Nanobody design against an Hpt domain-containing protein from Hymenobacter

Target sequence, possibly a single domain of the protein: MNPQFFIRPSSMHIGQLITATMGPPAPVHYDFSGLGKLAHDAGFVREIQHMFIDRVPGQLVQLETAIEAGDWTSIAHQAHSLKATFGNLCIEPGLGLLKEMEVIAYQHRDKLELRAILLGVAEAAEAVLGIFRQELGRAA

Starting nanobody, numbered sequentially like the target: QVQLQESGGGLVQAGGSLRLSCAASGNTSSLYVMGWYRQAPGKEREFVAAIATRGITVYADSVKGRFTISRDNAKNTVYLQMNSLKPEDTAVYYCASLSSKYWGQGTQVTVSS

The predicted pose of the binder on its target:
Amino acid sequence: MNPQFFIRPSSMHIGQLITATMGPPAPVHYDFSGLGKLAHDAGFVREIQHMFIDRVPGQLVQLETAIEAGDWTSIAHQAHSLKATFGNLCIEPGLGLLKEMEVIAYQHRDKLELRAILLGVAEAAEAVLGIFRQELGRAA
Amino acid sequence: QVQLQESGGGLVQAGGSLRLSCAASGNTSSLYVMGWYRQAPGKEREFVAAIATRGITVYADSVKGRFTISRDNAKNTVYLQMNSLKPEDTAVYYCASLSSKYWGQGTQVTVSS
Repeated sequence: MNPQFFIRPSSMHIGQLITATMGPPAPVHYDFSGLGKLAHDAGFVREIQHMFIDRVPGQLVQLETAIEAGDWTSIAHQAHSLKATFGNLCIEPGLGLLKEMEVIAYQHRDKLELRAILLGVAEAAEAVLGIFRQELGRAA
Repeated sequence: QVQLQESGGGLVQAGGSLRLSCAASGNTSSLYVMGWYRQAPGKEREFVAAIATRGITVYADSVKGRFTISRDNAKNTVYLQMNSLKPEDTAVYYCASLSSKYWGQGTQVTVSS
């Protein structure tokens, strides 16, 4: 018994990207130098890693929802919040993509451009999430 | 410190095909999301298509089904296969890095009726 609603077949939602096992992760840079002396405190680093795992997937879904709705204020807010998190962990090129997303939201440019940028942010986030989950699983 | 070089533009009859190439050189490790934009005379530059590192794509509605973006990460090259070309597709096509604000010089595509 098939439902009679139209489904758009050509896009993958960010929640699926973050929660699904996808082939090899994209290359990513990150480091803990932004934490100063606390970068050498293993317990503090684990807390930061847990915070990233707990919050970033939901923030990306919220950002996707805002982009699909054309909600420029919410896009700017969510991108700014993620930018702070990525900045603290020196995640590149994810941080650069989030900076550009804020510019586009301020300018009310093209939401398709924002969707393309969001794919890159999601690839960077997925790579970091995979690393952090593996490291925390091994240490636990 | 990234250089983008487009090629493959030209003159083609309506209904024809062209394949654009964008070769990236320099420090290419940061080229997560690559894309194509176009600018017709007297119009603003518009988004055409983009592709992320792992191959997921986004297309403008006006080109979906006719254009295909692809990339070869080993060659640091992005392609735009343009089929079923229309006079409305006439524009200068620019390759760009969406993450790092690098742009190519542009390549002219002219579709005659």

All structures and binding effects described here were predicted by computation, not measured.

Round 1. The binder received V33->N in CDR1 and K101->H in CDR3. V33 had rested against target A116, while K101 only grazed target E100. The pair underperformed badly in silico and was dropped. No reliable pose emerged, so there were no new contacts to read. A polar amide may be a poor partner for alanine's methyl group, but the two swaps could not be judged separately.

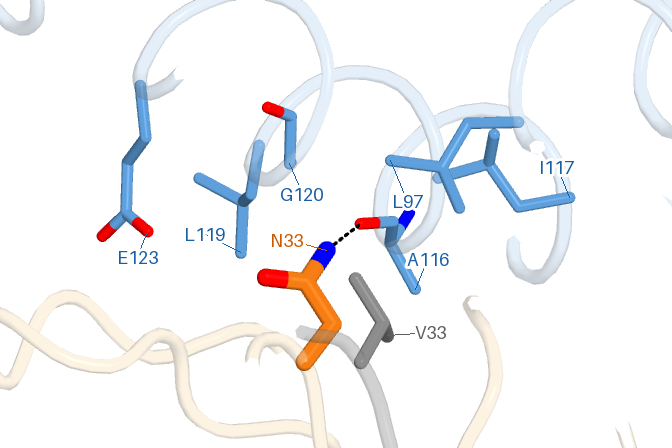
Binder V33->N near target A116, I117 and G120, with the old side chain gray, the new one orange and target residues blue. The close-ups each come from a single predicted structure, whose polar contacts are dashed; the text follows the consensus of the predictions, so the two can differ.

Round 2. Y32->R in CDR1 was paired with V58->T in CDR2. Binder Y32 had spanned target A26, P27, P93, L97, G120, E123 and A124 and hydrogen-bonded to the P27 backbone, while V58 lay against target R115, A116 and L119. Binding was predicted to weaken sharply. The pose moved, and R32 retained only target P93, whereas T58 kept valine's partners. Losing a broad ring from a largely nonpolar surface was the likelier cause, though neither swap was isolated.

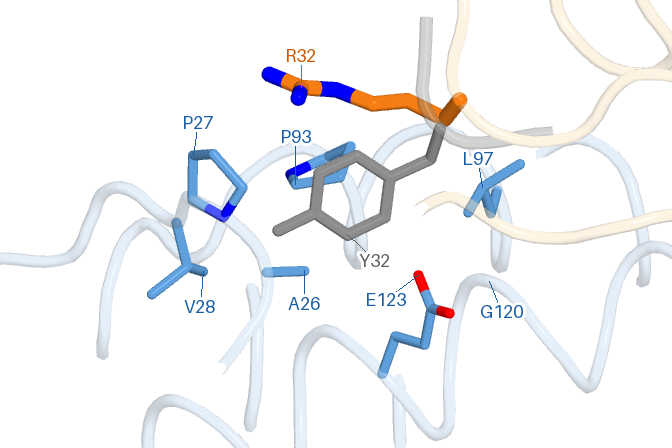
Binder Y32->R among target A26, P27, P93, L97 and E123.

Round 3. This round combined T57->S in CDR2 with S99->F in CDR3. Binder T57 had just brushed target L119, and S99 sat against target L97. The variant fell far below the current lead in silico. It could not be placed on the target with confidence. Phenylalanine may have been too bulky beside L97, but there were no contacts to confirm that or to clear the other swap.

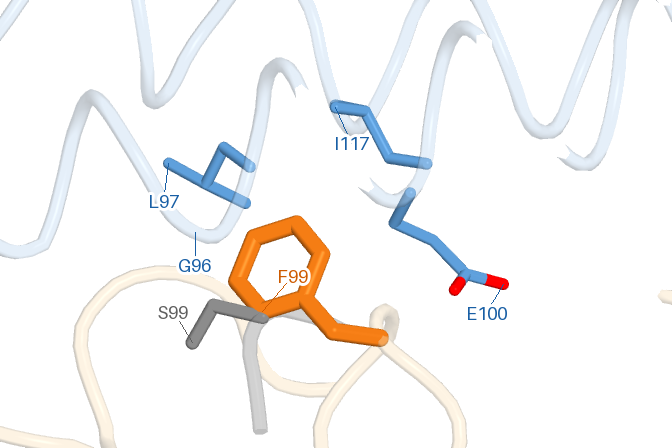
Binder S99->F overlaid on the lead's pose, near target L97, E100 and I117.

Round 4. S30->G removed a CDR1 side chain that had made only glancing contact with target P93. Predicted binding was essentially unchanged, and the swap was not kept. G30 stayed at the fringe of P93, while binder A52 picked up target L119 and binder Y32 lost target L97. The serine hydroxyl apparently contributed little.

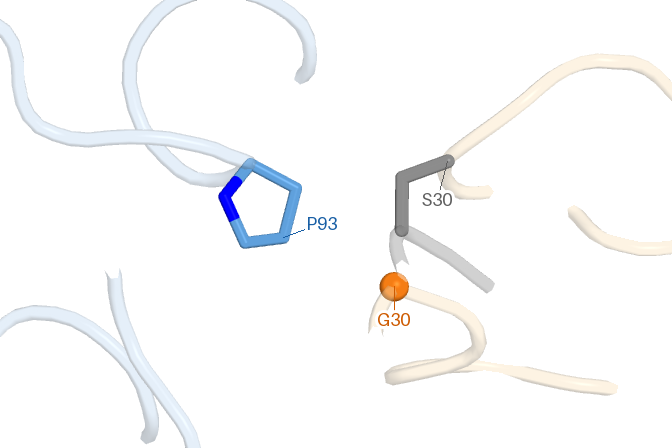
Binder S30->G beside target P93.

Round 5. T57->Y put an aromatic ring in place of the CDR2 threonine that skimmed target L119. The design performed about as well as the current lead in silico and did not replace it. Y57 reached target S10 and binder A52 gained target L119, but binder V58 lost target A116. These changes may have cancelled out, or the new contact may have been too peripheral to matter.

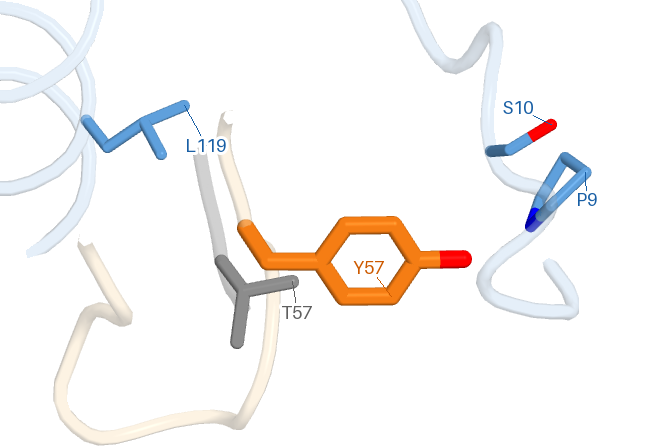
Binder T57->Y with target P9, S10 and L119.

Round 6. V33->L lengthened the binder side chain resting on target A116 while keeping it nonpolar. The swap was predicted to weaken binding. L33 touched both A116 and I117 on the target, but the neighboring binder Y32 lost target L97. The likely explanation was a tight space against the target helix, where extra bulk disturbed the surrounding fit.

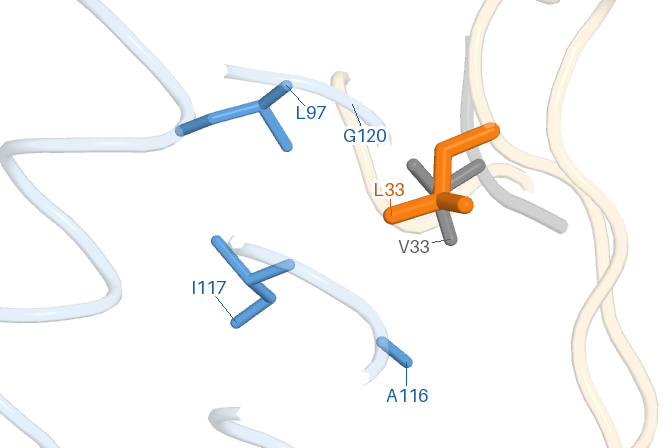
Binder V33->L near target L97, A116 and I117.

Round 7. The binder swaps were V58->L and S99->D. V58 had covered target R115, A116 and L119, and S99 had touched target L97. Together they underperformed the current lead in silico. L58 added target L112 to valine's contacts, while D99 made no lasting contact with the target. A carboxylate may be unwelcome near nonpolar L97 and acidic E100, although the larger leucine could also have carried a cost.

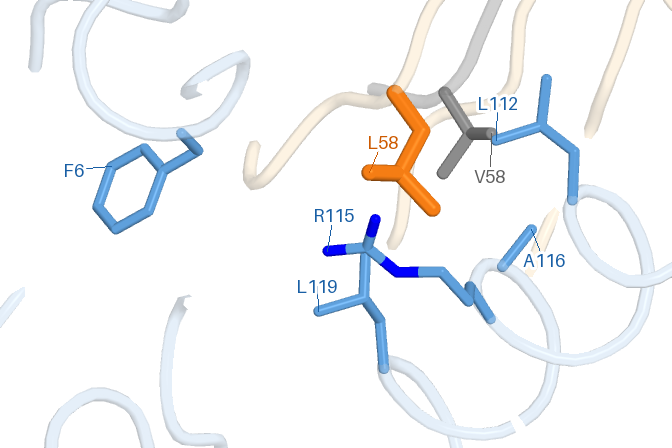
Binder V58->L with target L112, R115, A116 and L119.

Round 8. V33->I added a single carbon to the binder valine facing target A116 and preserved its branching near the backbone. Predicted binding weakened. I33 kept A116 and extended to target L119 and G120, so the wider contact brought no benefit. As with leucine, the inference was crowding: alanine and glycine let a partner approach the helix closely, and a larger side chain may hold the loop away.

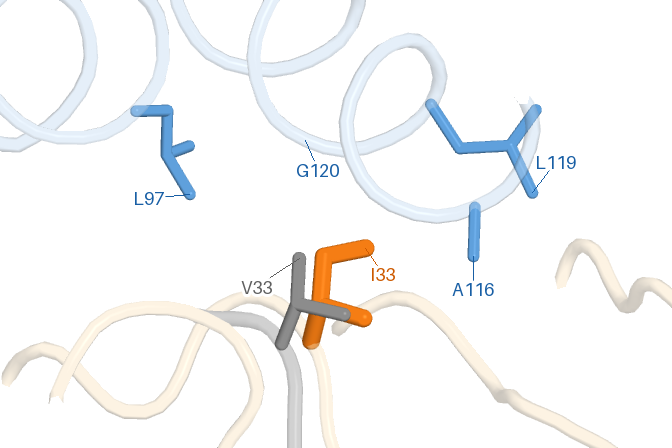
Binder V33->I near target A116, L119 and G120.

Round 9. Y32->F was combined with V33->I. Binder Y32 had stretched from target A26 and P27 to P93, L97 and the helix around G120, with a hydrogen bond to the P27 backbone, and V33 had touched target A116. In silico, the pair underperformed by a wide margin. No dependable pose was found. Because V33->I alone had cost less, removing the tyrosine hydroxyl probably added to the loss, perhaps by breaking that hydrogen bond.

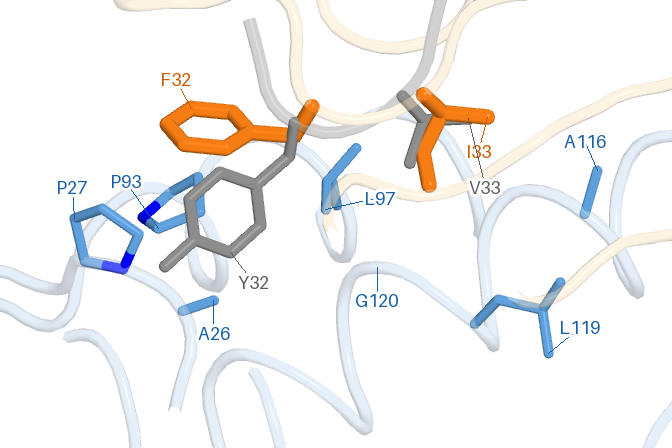
Binder Y32->F and V33->I with target P27, P93, A116 and G120.

Round 10. S30->R and S99->D introduced opposite charges into the binder. S30 had lain at the edge of target P93, and S99 against target L97. The combination was predicted to weaken binding. R30 contacted target E92 without a salt bridge, D99 stayed on L97, and binder V33 also reached L97. The contacts did not explain the loss, though S99->D had now appeared in two weaker designs, which cast suspicion on the aspartate.

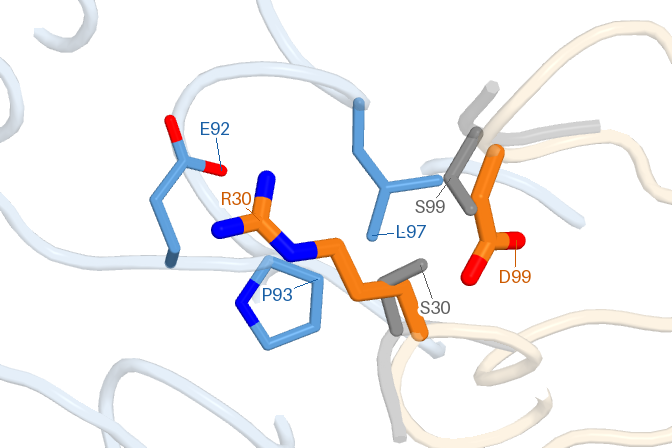
Binder S30->R and S99->D with target E92, P93 and L97.

Round 11. I56->S made a CDR2 side chain small and polar where isoleucine had nestled against target L17 and L119. The variant outperformed the starting design in silico and became the current lead. S56 kept L119 and gave up L17, so the contacts offered no direct explanation. Possibly this position suited a polar group better than a branched hydrocarbon.

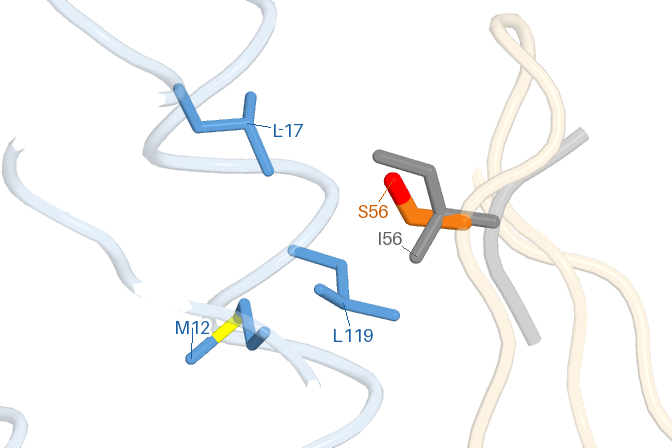
Binder I56->S near target M12, L17 and L119.

Round 12. S99->I and K101->H both altered CDR3. In the current lead, binder S99 touched target L97, and K101 formed a salt bridge with target E100. The predicted result was much weaker binding, and both swaps were discarded. I99 remained on L97, while H101 made only a hydrogen bond to E100. Histidine is shorter than lysine and mostly uncharged, so losing the charge pair was a plausible cause, as was added bulk at position 99.

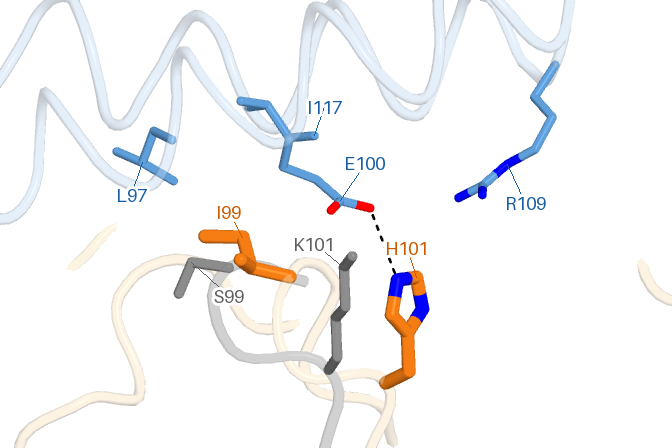
Binder S99->I and K101->H with target L97, E100 and I117.

Round 13. V58->L was tried by itself, on a lead whose V58 contacted target L112, R115, A116 and L119. It underperformed in silico. L58 held the first three but lost L119, while binder A52 gained target E123. Leucine had also featured in the weaker design of round 7, where it kept L119, so a poorer overall fit of the longer side chain seemed more likely than the loss of any one contact.

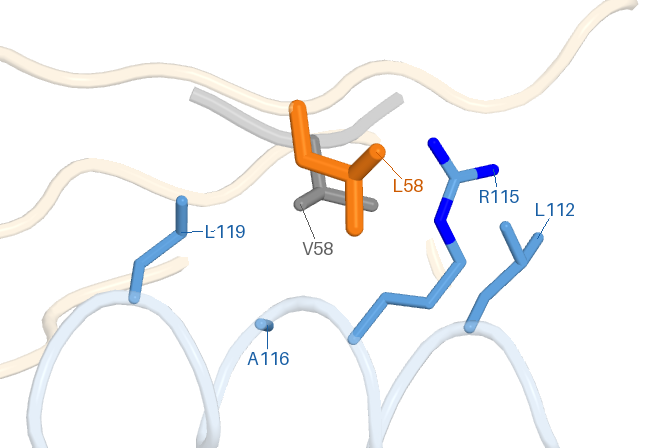
Binder V58->L beside target L112, R115, A116 and L119.

Round 14. V33->R placed a long, charged side chain where the binder's valine met target A116. A large loss of binding was predicted. The complex had no trustworthy pose. Size and charge probably both counted against arginine, consistent with a snug nonpolar site where neither larger nor more polar replacements had helped.

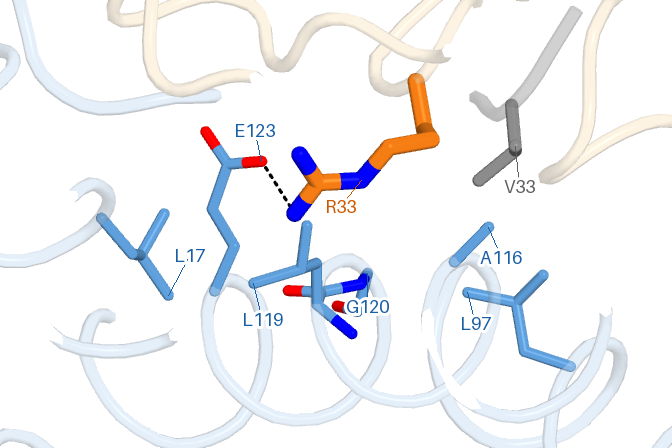
Binder V33->R near target A116, L119, G120 and E123.

Round 15. A52->S and S56->H changed two CDR2 residues, both of which touched target L119 in the current lead. The pair was predicted to strengthen binding and was carried forward. S52 hydrogen-bonded to target E123, and H56 lay against both L17 and L119 of the target. The hydroxyl may have supplied a useful partner for the carboxylate, while histidine restored contact with L17 and kept the position polar. How the gain divided between them was unresolved.

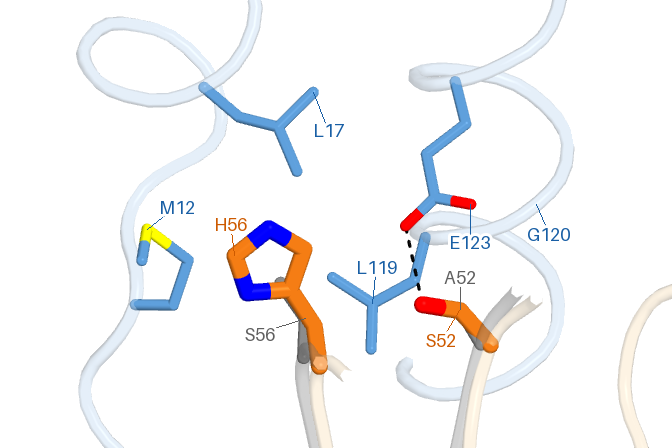
Binder A52->S and S56->H with target L17, L119 and E123.

Round 16. S29->F in CDR1 was paired with T53->Y in CDR2. Binder S29 had no persistent target contact, while T53 touched target A26 and hydrogen-bonded through its backbone to target E123. This design outperformed the current lead in silico and replaced it. F29 spread across target P27, V28, H29, E92 and P93, and Y53 added P27 while keeping A26 and the backbone bond. Binder T28 also reached P27, although binder Y32 and S99 lost target L97. Aromatic rings pack well against proline, which probably helped, but neither swap was tested alone.

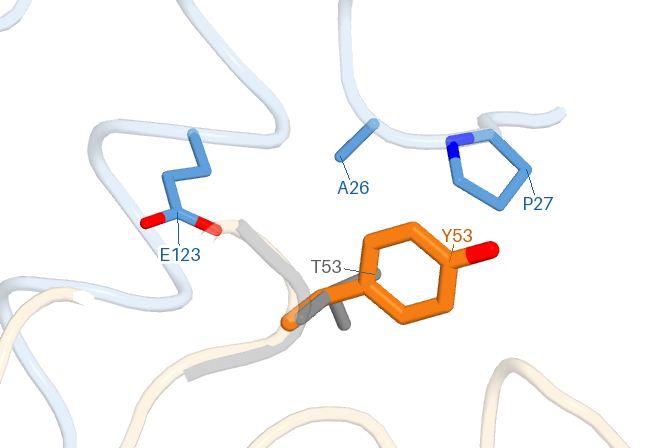
Binder T53->Y with target A26, P27 and E123.

The round 16 design was the best overall, carrying S29->F, A52->S, T53->Y and I56->H, the last by way of serine. It far outperformed the starting nanobody in silico, and its interface was predicted with confidence.

Final sequence: QVQLQESGGGLVQAGGSLRLSCAASGNTFSLYVMGWYRQAPGKEREFVAAISYRGHTVYADSVKGRFTISRDNAKNTVYLQMNSLKPEDTAVYYCASLSSKYWGQGTQVTVSS

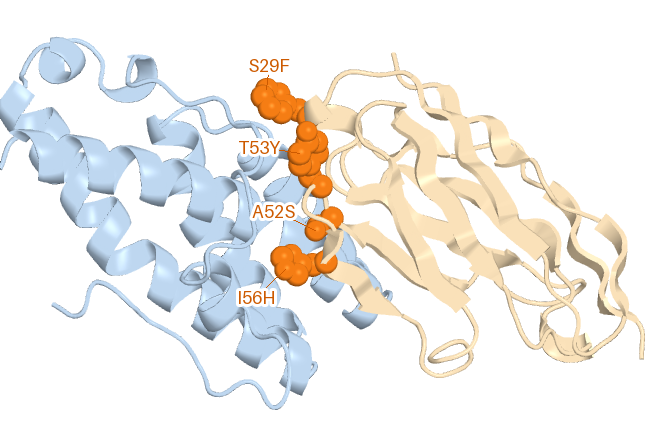
The final complex, with the target pale blue, the binder pale orange and side chains that differ from the start as orange spheres.

The predictions favored aromatic side chains around the target's proline-rich loop and nearby P93, supplied by binder F29, Y32 and Y53. Tyrosine appeared especially valuable at 32, where it also hydrogen-bonded to the target P27 backbone. Target E123 was the polar hub, accepting hydrogen bonds from binder S52, H56 and the backbones of Y53 and R54. Binder R54 also bonded to the backbone of target M22, G23 and P24 and formed a salt bridge with E126, though no swap tested its importance.

Along the target helix around A116, the predictions favored compact valines at binder 33 and 58, with a polar residue at 56 beside target L119. Binder Y37, F47 and L98 completed this face against target L112, E113 and I117, and were never varied. Positions 30 and 57 tolerated their single swaps without benefit.

The changes to avoid, on these predictions, were extra bulk at binder 33 or 58, charge at 33, and replacement of Y32. Bulky or acidic residues at 99 and histidine at 101 were also disfavored, though they and the Y32 replacements appeared only in paired swaps. Extra contacts alone did not ensure better predicted binding: larger side chains accompanied gains around the target's loop but fared worse opposite A116.